A glutamate in a short helix near the end of the target, a carboxypeptidase regulatory-like domain-containing protein, offered both its charge and its backbone to a 66-residue minibinder.

Target sequence: MMNRIARVFVLLALFAAAGNAGAETLVREFSGSRSLDTAAFEVRAPWLIDWRVNSDFPQAMGIAVALVDAGTGVHKGRVLKTKSPGNGVRLIDESGSFRFKVDAAVANWRLKVIQLTEEEAELYTPVGGEADS

Starting binder sequence: QNFDFDSDNVTDEEFDEFLRVYQLAIYVKSDEDYQRMKRQLALFLKMGGTPEEFYERQRLIYENLQ

A model of the two together, with the target as the first chain:
Amino acid sequence: MMNRIARVFVLLALFAAAGNAGAETLVREFSGSRSLDTAAFEVRAPWLIDWRVNSDFPQAMGIAVALVDAGTGVHKGRVLKTKSPGNGVRLIDESGSFRFKVDAAVANWRLKVIQLTEEEAELYTPVGGEADS
Amino acid sequence: QNFDFDSDNVTDEEFDEFLRVYQLAIYVKSDEDYQRMKRQLALFLKMGGTPEEFYERQRLIYENLQ
């Protein structure tokens, strides 16, 4: 039995390799080790942000990433904010032209923009109750 | 830990055990949540995934909902 955590990350690659009908389409990939405002990208709802962060010196690291409208610069939301290495996903249900504002210190980061089908988006949707609206 | 779901018929008995083994019940707060996660599992299996892989995705999704 191999490491279950390692299987999760290998699975993401296996889905692409398997040629599944749920071909999660990579639109853009950005990476760096410094603060950066990325180039713009175009997406249609639903889509996914896959983020990964590590550091050679985690005791001193920090990173915050915001999603902004590419044309107006209007803040659309926080993608992540952490002082520790980690990874995660964010499902976005808004079409448009966007970019990331990355504020990073002592952090290596990677951001993937992935176009999803509605079925694929369902698989990233938490089942918890609606927020009180 | 050895789950052999039929993707066309995920039973409540097997799914209850799955939720227990992987400690996913804490995210299931209503019958609607229960049925939704069961459907998500079935869909993931039909797309060629495994139950363990589904669990690992769920953990990642819910850990980022801060």
């Amino acid at each position: 039995m191999m490491n279950r955590i390692a299987r999760v990350f290998v699975l993401l690659a296996l889905f692409a390799a398997a040629g599944n009908a749920g071909a999660e389409t990579l639109v853009r990939e950005f990476s760096g080790s410094r603060s950066l405002d990325t180039a713009a990208f175009e997406v249609r709802a639903p889509w996914l942000i896959d983020w990964r962060v590590n550091s050679d010196f985690p005791q001193a690291m920090g990173i915050a990433v915001a999603l902004v409208d590419a044309g107006t610069g209007v803040h659309k939301g926080r993608v992540l904010k952490t002082k520790s290495p980690g990874n995660g996903v964010r499902l976005i249900d808004e079409s448009g032209s966007f970019r990331f504002k990355v504020d990073a210190a002592v952090a290596n980061w990677r951001l993937k923009v992935i176009q999803l089908t509605e079925e694929e988006a369902e698989l990233y949707t938490p089942v918890g109750g609606e927020a009180d609206s | 830990q050895n789950f052999d779901f039929d993707s066309d018929n995920v039973t409540d008995e097997e799914f209850d055990e799955f939720l227990r083994v992987y400690q996913l019940a804490i995210y299931v707060k209503s019958d609607e949540d229960y049925q939704r996660m069961k459907r998500q599992l079935a869909l993931f299996l039909k797309m060629g995934g495994t139950p363990e892989e589904f669990y690992e995705r769920q953990r990642l999704i819910y850990e980022n909902l801060q």

That glutamate, E122, faced the binder's second helix, while the third helix lay against the target's Y124 and P126. Each trial edited the incumbent, the best binder up to that point. All structures and binding effects were computed estimates, and only experiment could confirm them.

Trial 1 combined Q40R and Q58M, and the prediction was, in summary, a large setback. The binder's Q40, in the second helix, had hydrogen-bonded to the target's E122 side chain and the backbone of E122 and T125, whereas Q58 only grazed L123. The variant could not be placed reliably. Arginine probably fitted that network poorly, although neither edit was isolated.

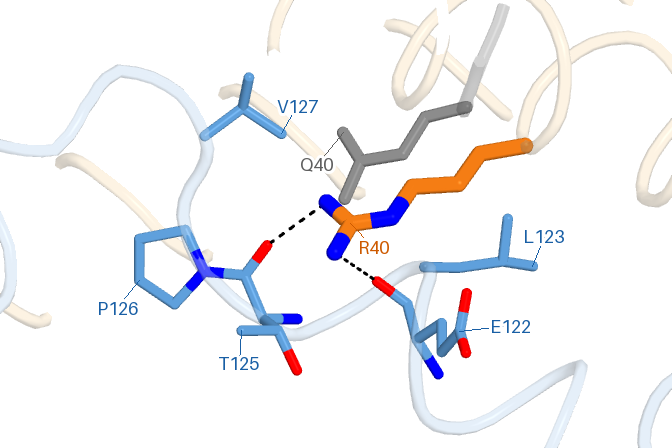
Q40R is shown with the old side chain gray, the new one orange, and target residues including E122 and T125 blue. These views use one predicted model apiece and draw its polar contacts as dashes; the text follows the consensus of the predictions, so the two can differ.

Trial 2 paired R36E with Q40S, and the short version was likely much worse binding. The binder's R36, a turn from Q40, had formed a salt bridge with E122 and leaned on V127. No dependable pose emerged. Glutamate may have repelled E122, and serine may have been too short for glutamine's hydrogen bonds.

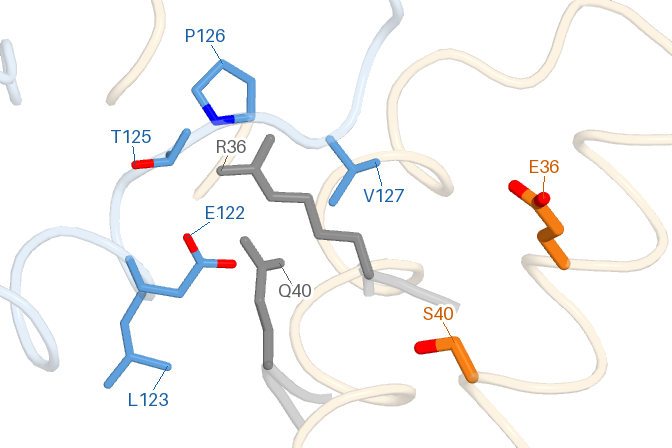
R36E and Q40S are overlaid on the earlier pose beside target E122, T125 and V127.

Had trial 3's D33A and R36K been adopted, the predicted hold on the target would have been far weaker. Both original side chains had touched V127, and the variant's placement was uncertain. Lysine kept the positive charge, so the loss might have reflected arginine's shape, the missing aspartate, or both.

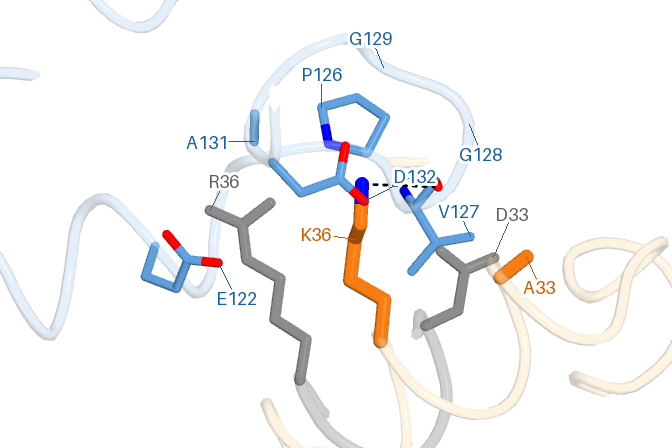
D33A and R36K appear near target E122, V127 and G128.

Carrying R36H alone, the binder of trial 4 was predicted to bind far worse than the incumbent. It found no convincing pose. Histidine, shorter and mostly neutral, presumably could not pair with E122 while reaching V127.

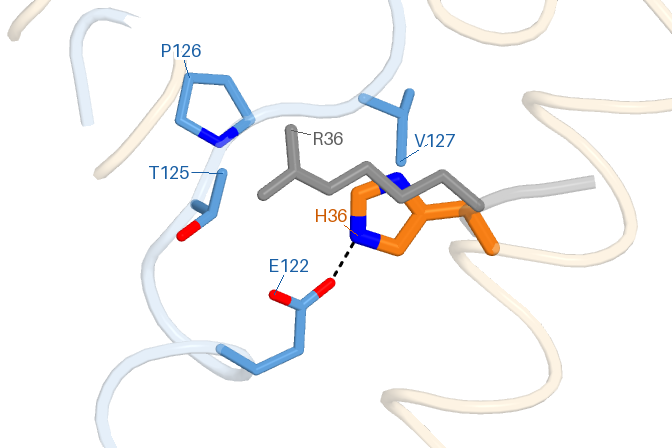
R36H appears beside target E122 and V127.

Trial 5, E53P, amounted to a large predicted setback. The binder's E53, in the third helix, had made no lasting target contact, and the variant could not be positioned with confidence. Proline can disrupt a helix, but the contacts offered no explanation.

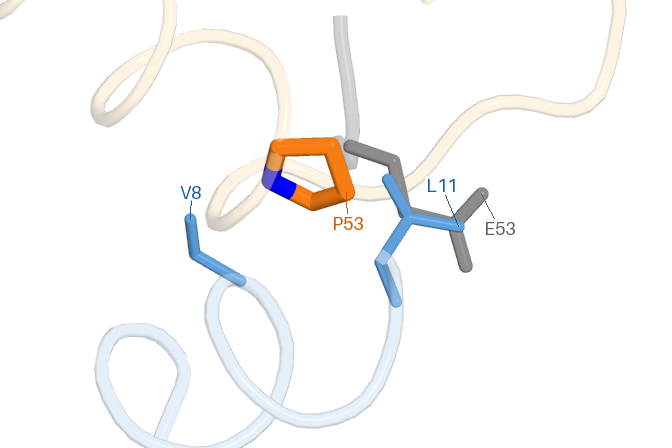
E53P is overlaid on the earlier pose near target V8 and L11.

Trial 6 made E53W, which in short meant likely much worse binding. Again no trustworthy pose resulted. Since unlike replacements fared alike, the glutamate may have contributed indirectly, through overall charge or helix stability.

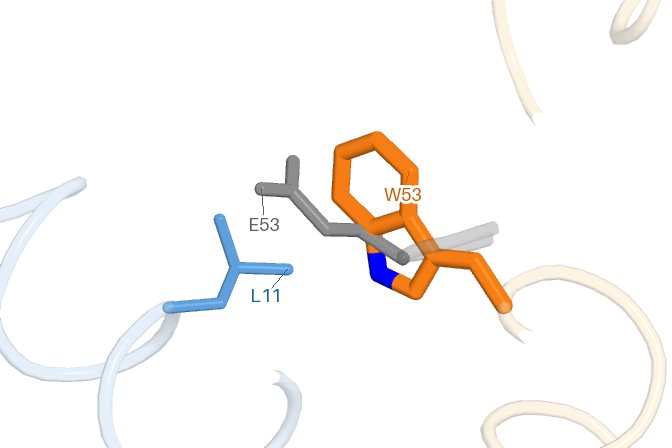
E53W is overlaid on the earlier pose near target L11.

With R57H, in trial 7, the target was expected to be held more weakly. From the third helix, R57 had made a salt bridge with the target's E24 and a hydrogen bond to Y124. Histidine instead rested against L123 and Y124 and hydrogen-bonded to the L123 backbone, apparently an incomplete substitute for arginine's reach and charge.

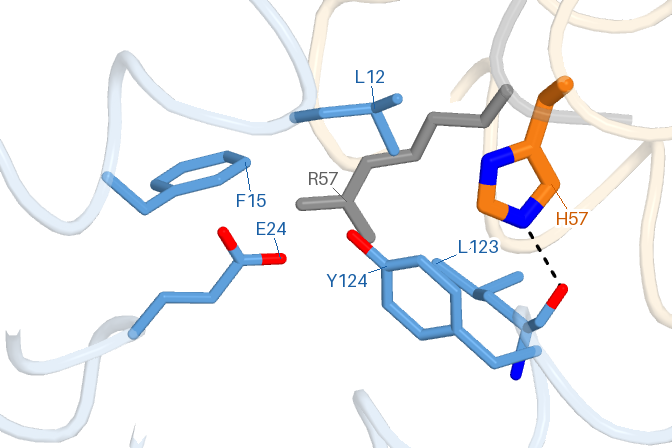
R57H appears with target E24, L123 and Y124.

Bearing M37W, the binder of trial 8 was modelled as binding far worse than the incumbent. M37, in the second helix, had lain against the target's V127. A rigid indole may have been too bulky where flexible methionine fitted, though no reliable pose was available to show it.

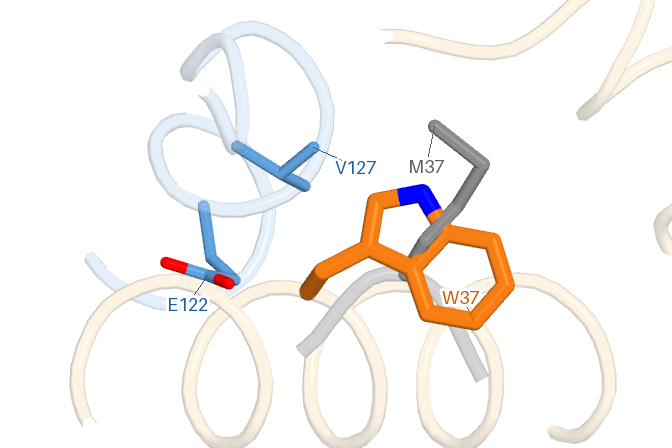
M37W is overlaid on the earlier pose beside target E122 and V127.

Trial 9 joined Q1D to D33L, and the computed result was a large setback. The binder's terminal Q1 had no persistent partner, while D33 had touched the target's V127. The variant's position was unresolved. D33L was the likelier cause, although leucine would ordinarily suit a valine neighbour and the pairing left the question open.

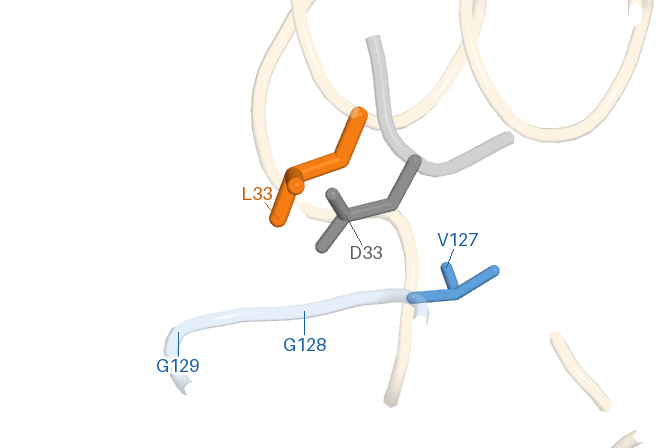
D33L appears near target V127, G128 and G129.

For I61L, in trial 10, the short answer was likely much worse binding. The binder's I61 had nestled against the target's Y124 and P126, and its isomer gave no credible pose. The fit of the third helix here seemed to depend on side-chain branching as well as hydrophobicity.

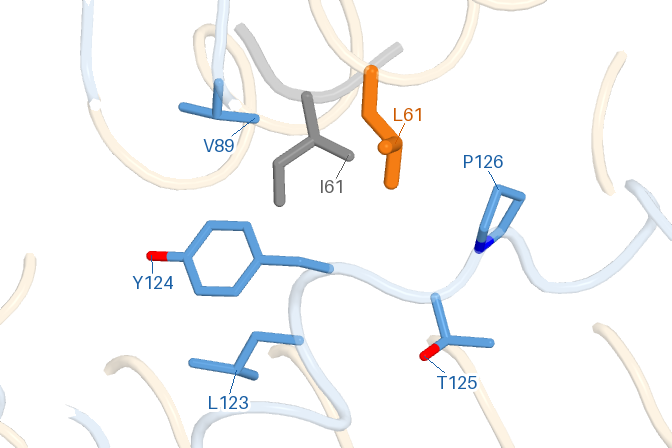
I61L appears beside target Y124 and P126.

Had L60S and I61M been adopted in trial 11, the modelled grip would have been far weaker. The binder's L60 had met the target's N87, next to the contacts of I61 with Y124 and P126. The variant could not be placed securely. Lost nonpolar surface at 60 or altered shape at 61 could each have been responsible.

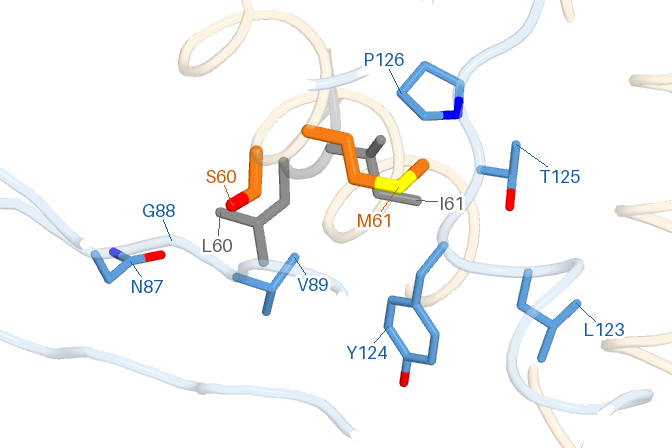
L60S and I61M appear with target N87, Y124 and P126.

Carrying R36Y, the binder of trial 12 was predicted to bind far worse than the incumbent, still the starting design. Its pose was indeterminate. Tyrosine offered surface for V127 but no charge for E122, which again suggested that this site suited arginine's long stem and guanidinium tip.

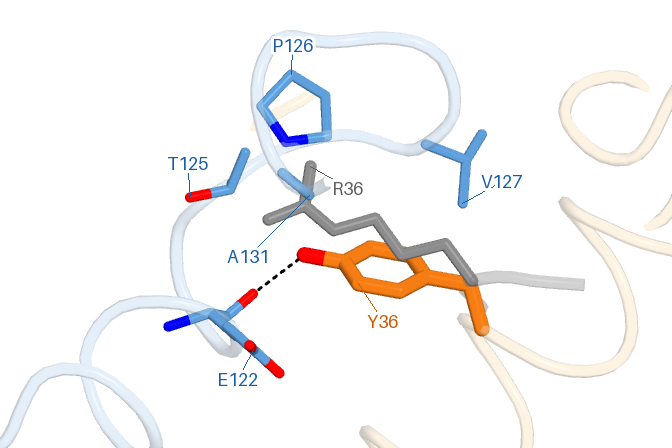
R36Y appears beside target E122, T125 and V127.

Trial 13 made E63N, and the prediction was, in summary, a large improvement. Neither side chain at this third-helix position touched the target steadily, but the binder shifted, bringing Q40 against the target's L123 and L60 against V89. Removing a negative charge may have eased the approach, though the contacts gave no direct cause. This variant became the incumbent.

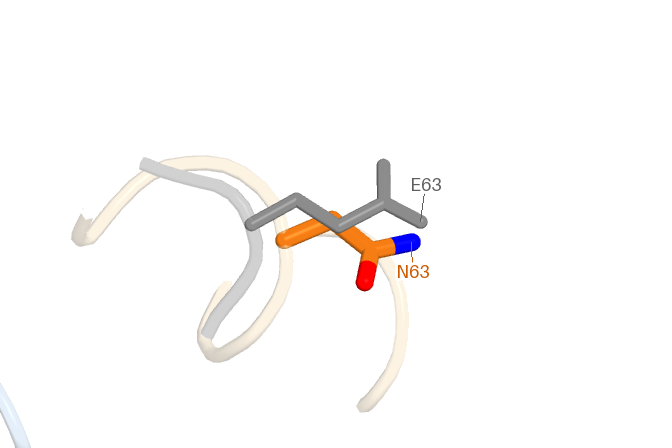
E63N is shown with no target residue near enough to draw.

The short version for trial 14, D33Y, was likely much worse binding. Aspartate had sat against the target's V127, and tyrosine left no dependable pose. This lone edit showed that position 33 was sensitive in itself, perhaps because a small acidic residue suited that end of the second helix.

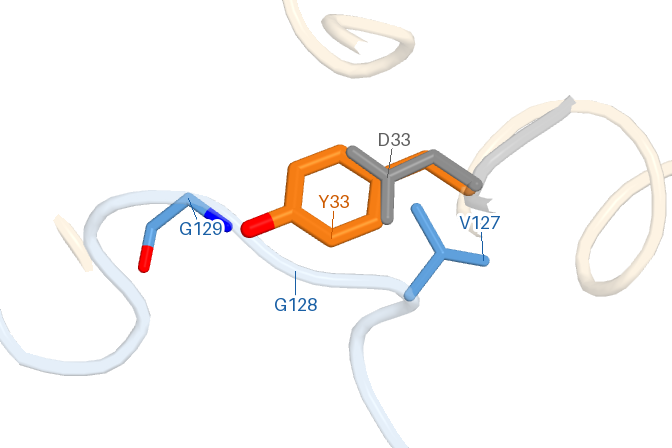
D33Y is overlaid on the earlier pose near target V127, G128 and G129.

With Y55D, in trial 15, the target was expected to be held about as tightly. Neither residue at this third-helix position engaged it consistently. The binder's Q40 lost its contact with L123 at little apparent cost, and the incumbent stayed.

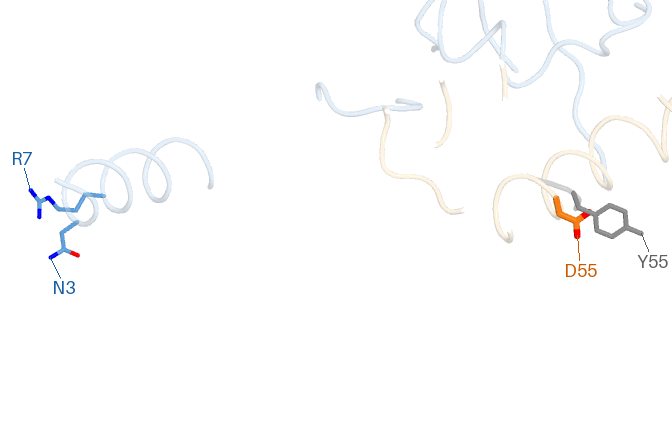
Y55D appears near target N3 and R7.

Bearing S7P and F44H, the binder of trial 16 was predicted to bind better than the incumbent. Position 7 lay in a loop without steady target contact, and histidine at 44, in the second helix, met L123 as phenylalanine had. Elsewhere, the binder's L60 gained a backbone-to-backbone hydrogen bond with V89, and its N64 gained hydrogen bonds to the target's W51 and V89 backbone. Meanwhile Q40 parted from L123, and R57 lost its salt bridge to the target's E24. Neither edit could be credited alone, and both were carried forward.

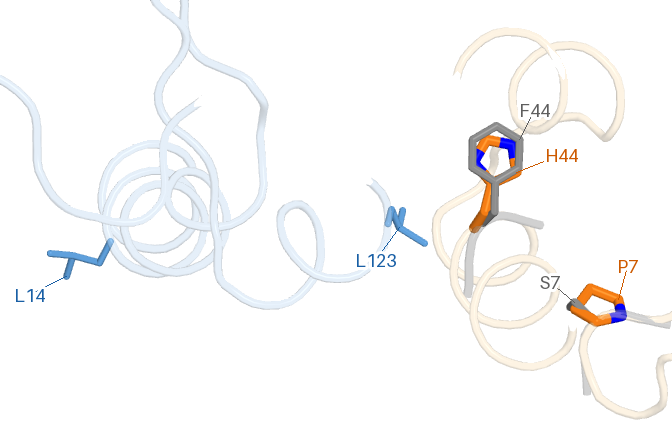
F44H and S7P are shown with target L14 and L123.

Trial 17, H44L, amounted to a predicted setback. Leucine still touched the target's L123. The binder's R57 regained target E24 but left L123, and L60 lost its backbone bond to V89. Histidine seemed to support a better seating of the third helix, which greater hydrophobicity did not supply, and it was retained.

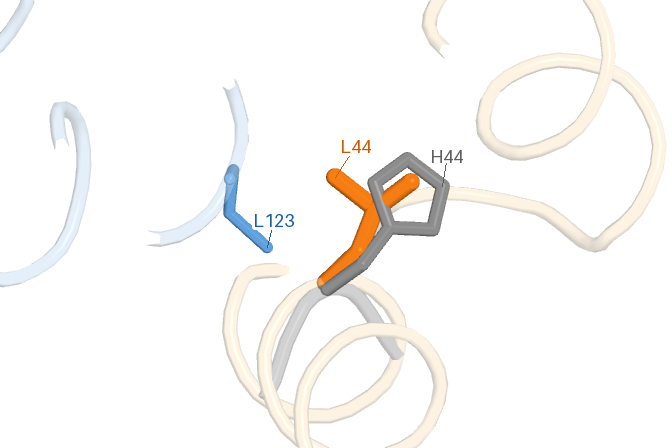
H44L appears beside target L123, with the old binder overlaid on the new pose.

Trial 18 made Y62I, which in short meant likely little change in binding. From the third helix, tyrosine had covered the target's P126 and hydrogen-bonded to the V127 backbone; isoleucine kept neither contact. As the pose shifted, D33 bonded to the target's G128 backbone, R36 exchanged V127 for T125, and N64 met R90 while losing its packing against target W51 and its bond to V89. These changes apparently balanced, and Y62 stayed.

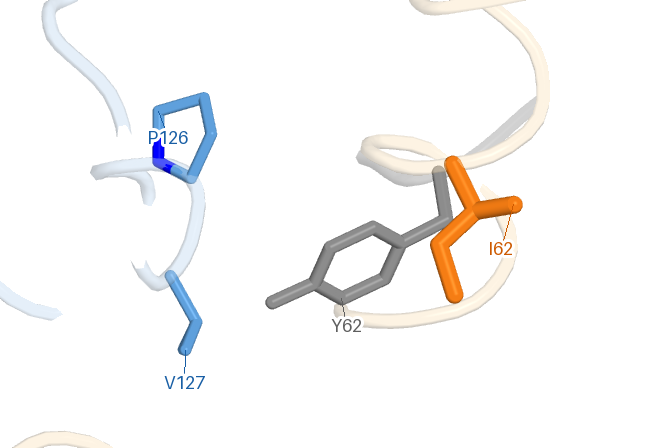
Y62I appears beside target P126 and V127.

With N64G, in trial 19, the target was expected to be held more tightly. Asparagine, late in the third helix, had pressed against the target's W51 and hydrogen-bonded to it and to the V89 backbone. Glycine only brushed W51, V79, G88, V89 and R90, while the binder's R36 gained contact with T125. Removing the side chain may have let the helix settle against the target's strands, although the contacts alone did not explain the gain. The edit was kept.

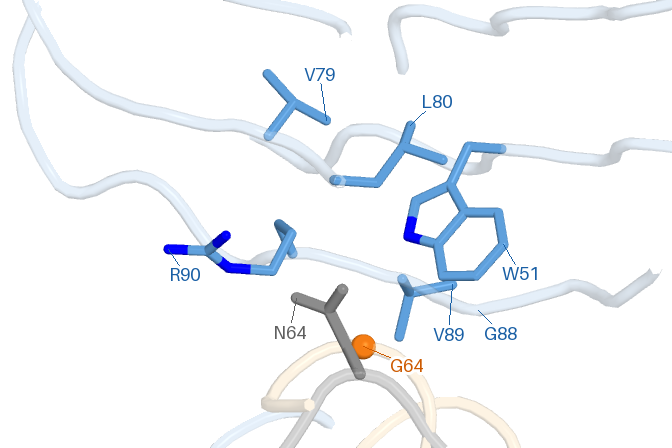
N64G appears with target W51, V79, G88, V89 and R90.

The best design overall carried S7P, F44H, E63N and N64G. It was predicted to bind far better than the start, with a confidently modelled interface.

Final binder sequence: QNFDFDPDNVTDEEFDEFLRVYQLAIYVKSDEDYQRMKRQLALHLKMGGTPEEFYERQRLIYNGLQ

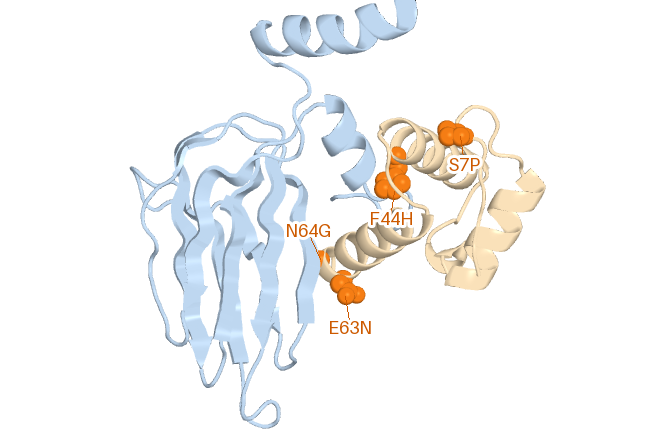
The final complex is shown with the target pale blue, the binder pale orange, and side chains differing from the start as orange spheres.

The predictions favored a binder that clasped the target from E119 to V127 with two helices. On the second helix, they favored arginine at 36 and glutamine at 40 for E122 and the nearby backbone, aspartate at 33 and methionine at 37 against V127, and histidine over leucine at 44, joining L43 and M47 around the target's L123. On the third, they favored arginine at 57 beside L123 and Y124, and isoleucine at 61 against Y124 and P126. Toward the target's strands, the preferred design had leucine at 60 along N87 to V89, asparagine at 63, which in the final model bonded to the N87 backbone, and glycine at 64. Positions 55 and 62 tolerated the replacements tried. The changes to avoid were replacing R36 or E53, placing large aromatics at 33 or 37, reshaping I61 and, on the evidence of paired edits only, disturbing Q40.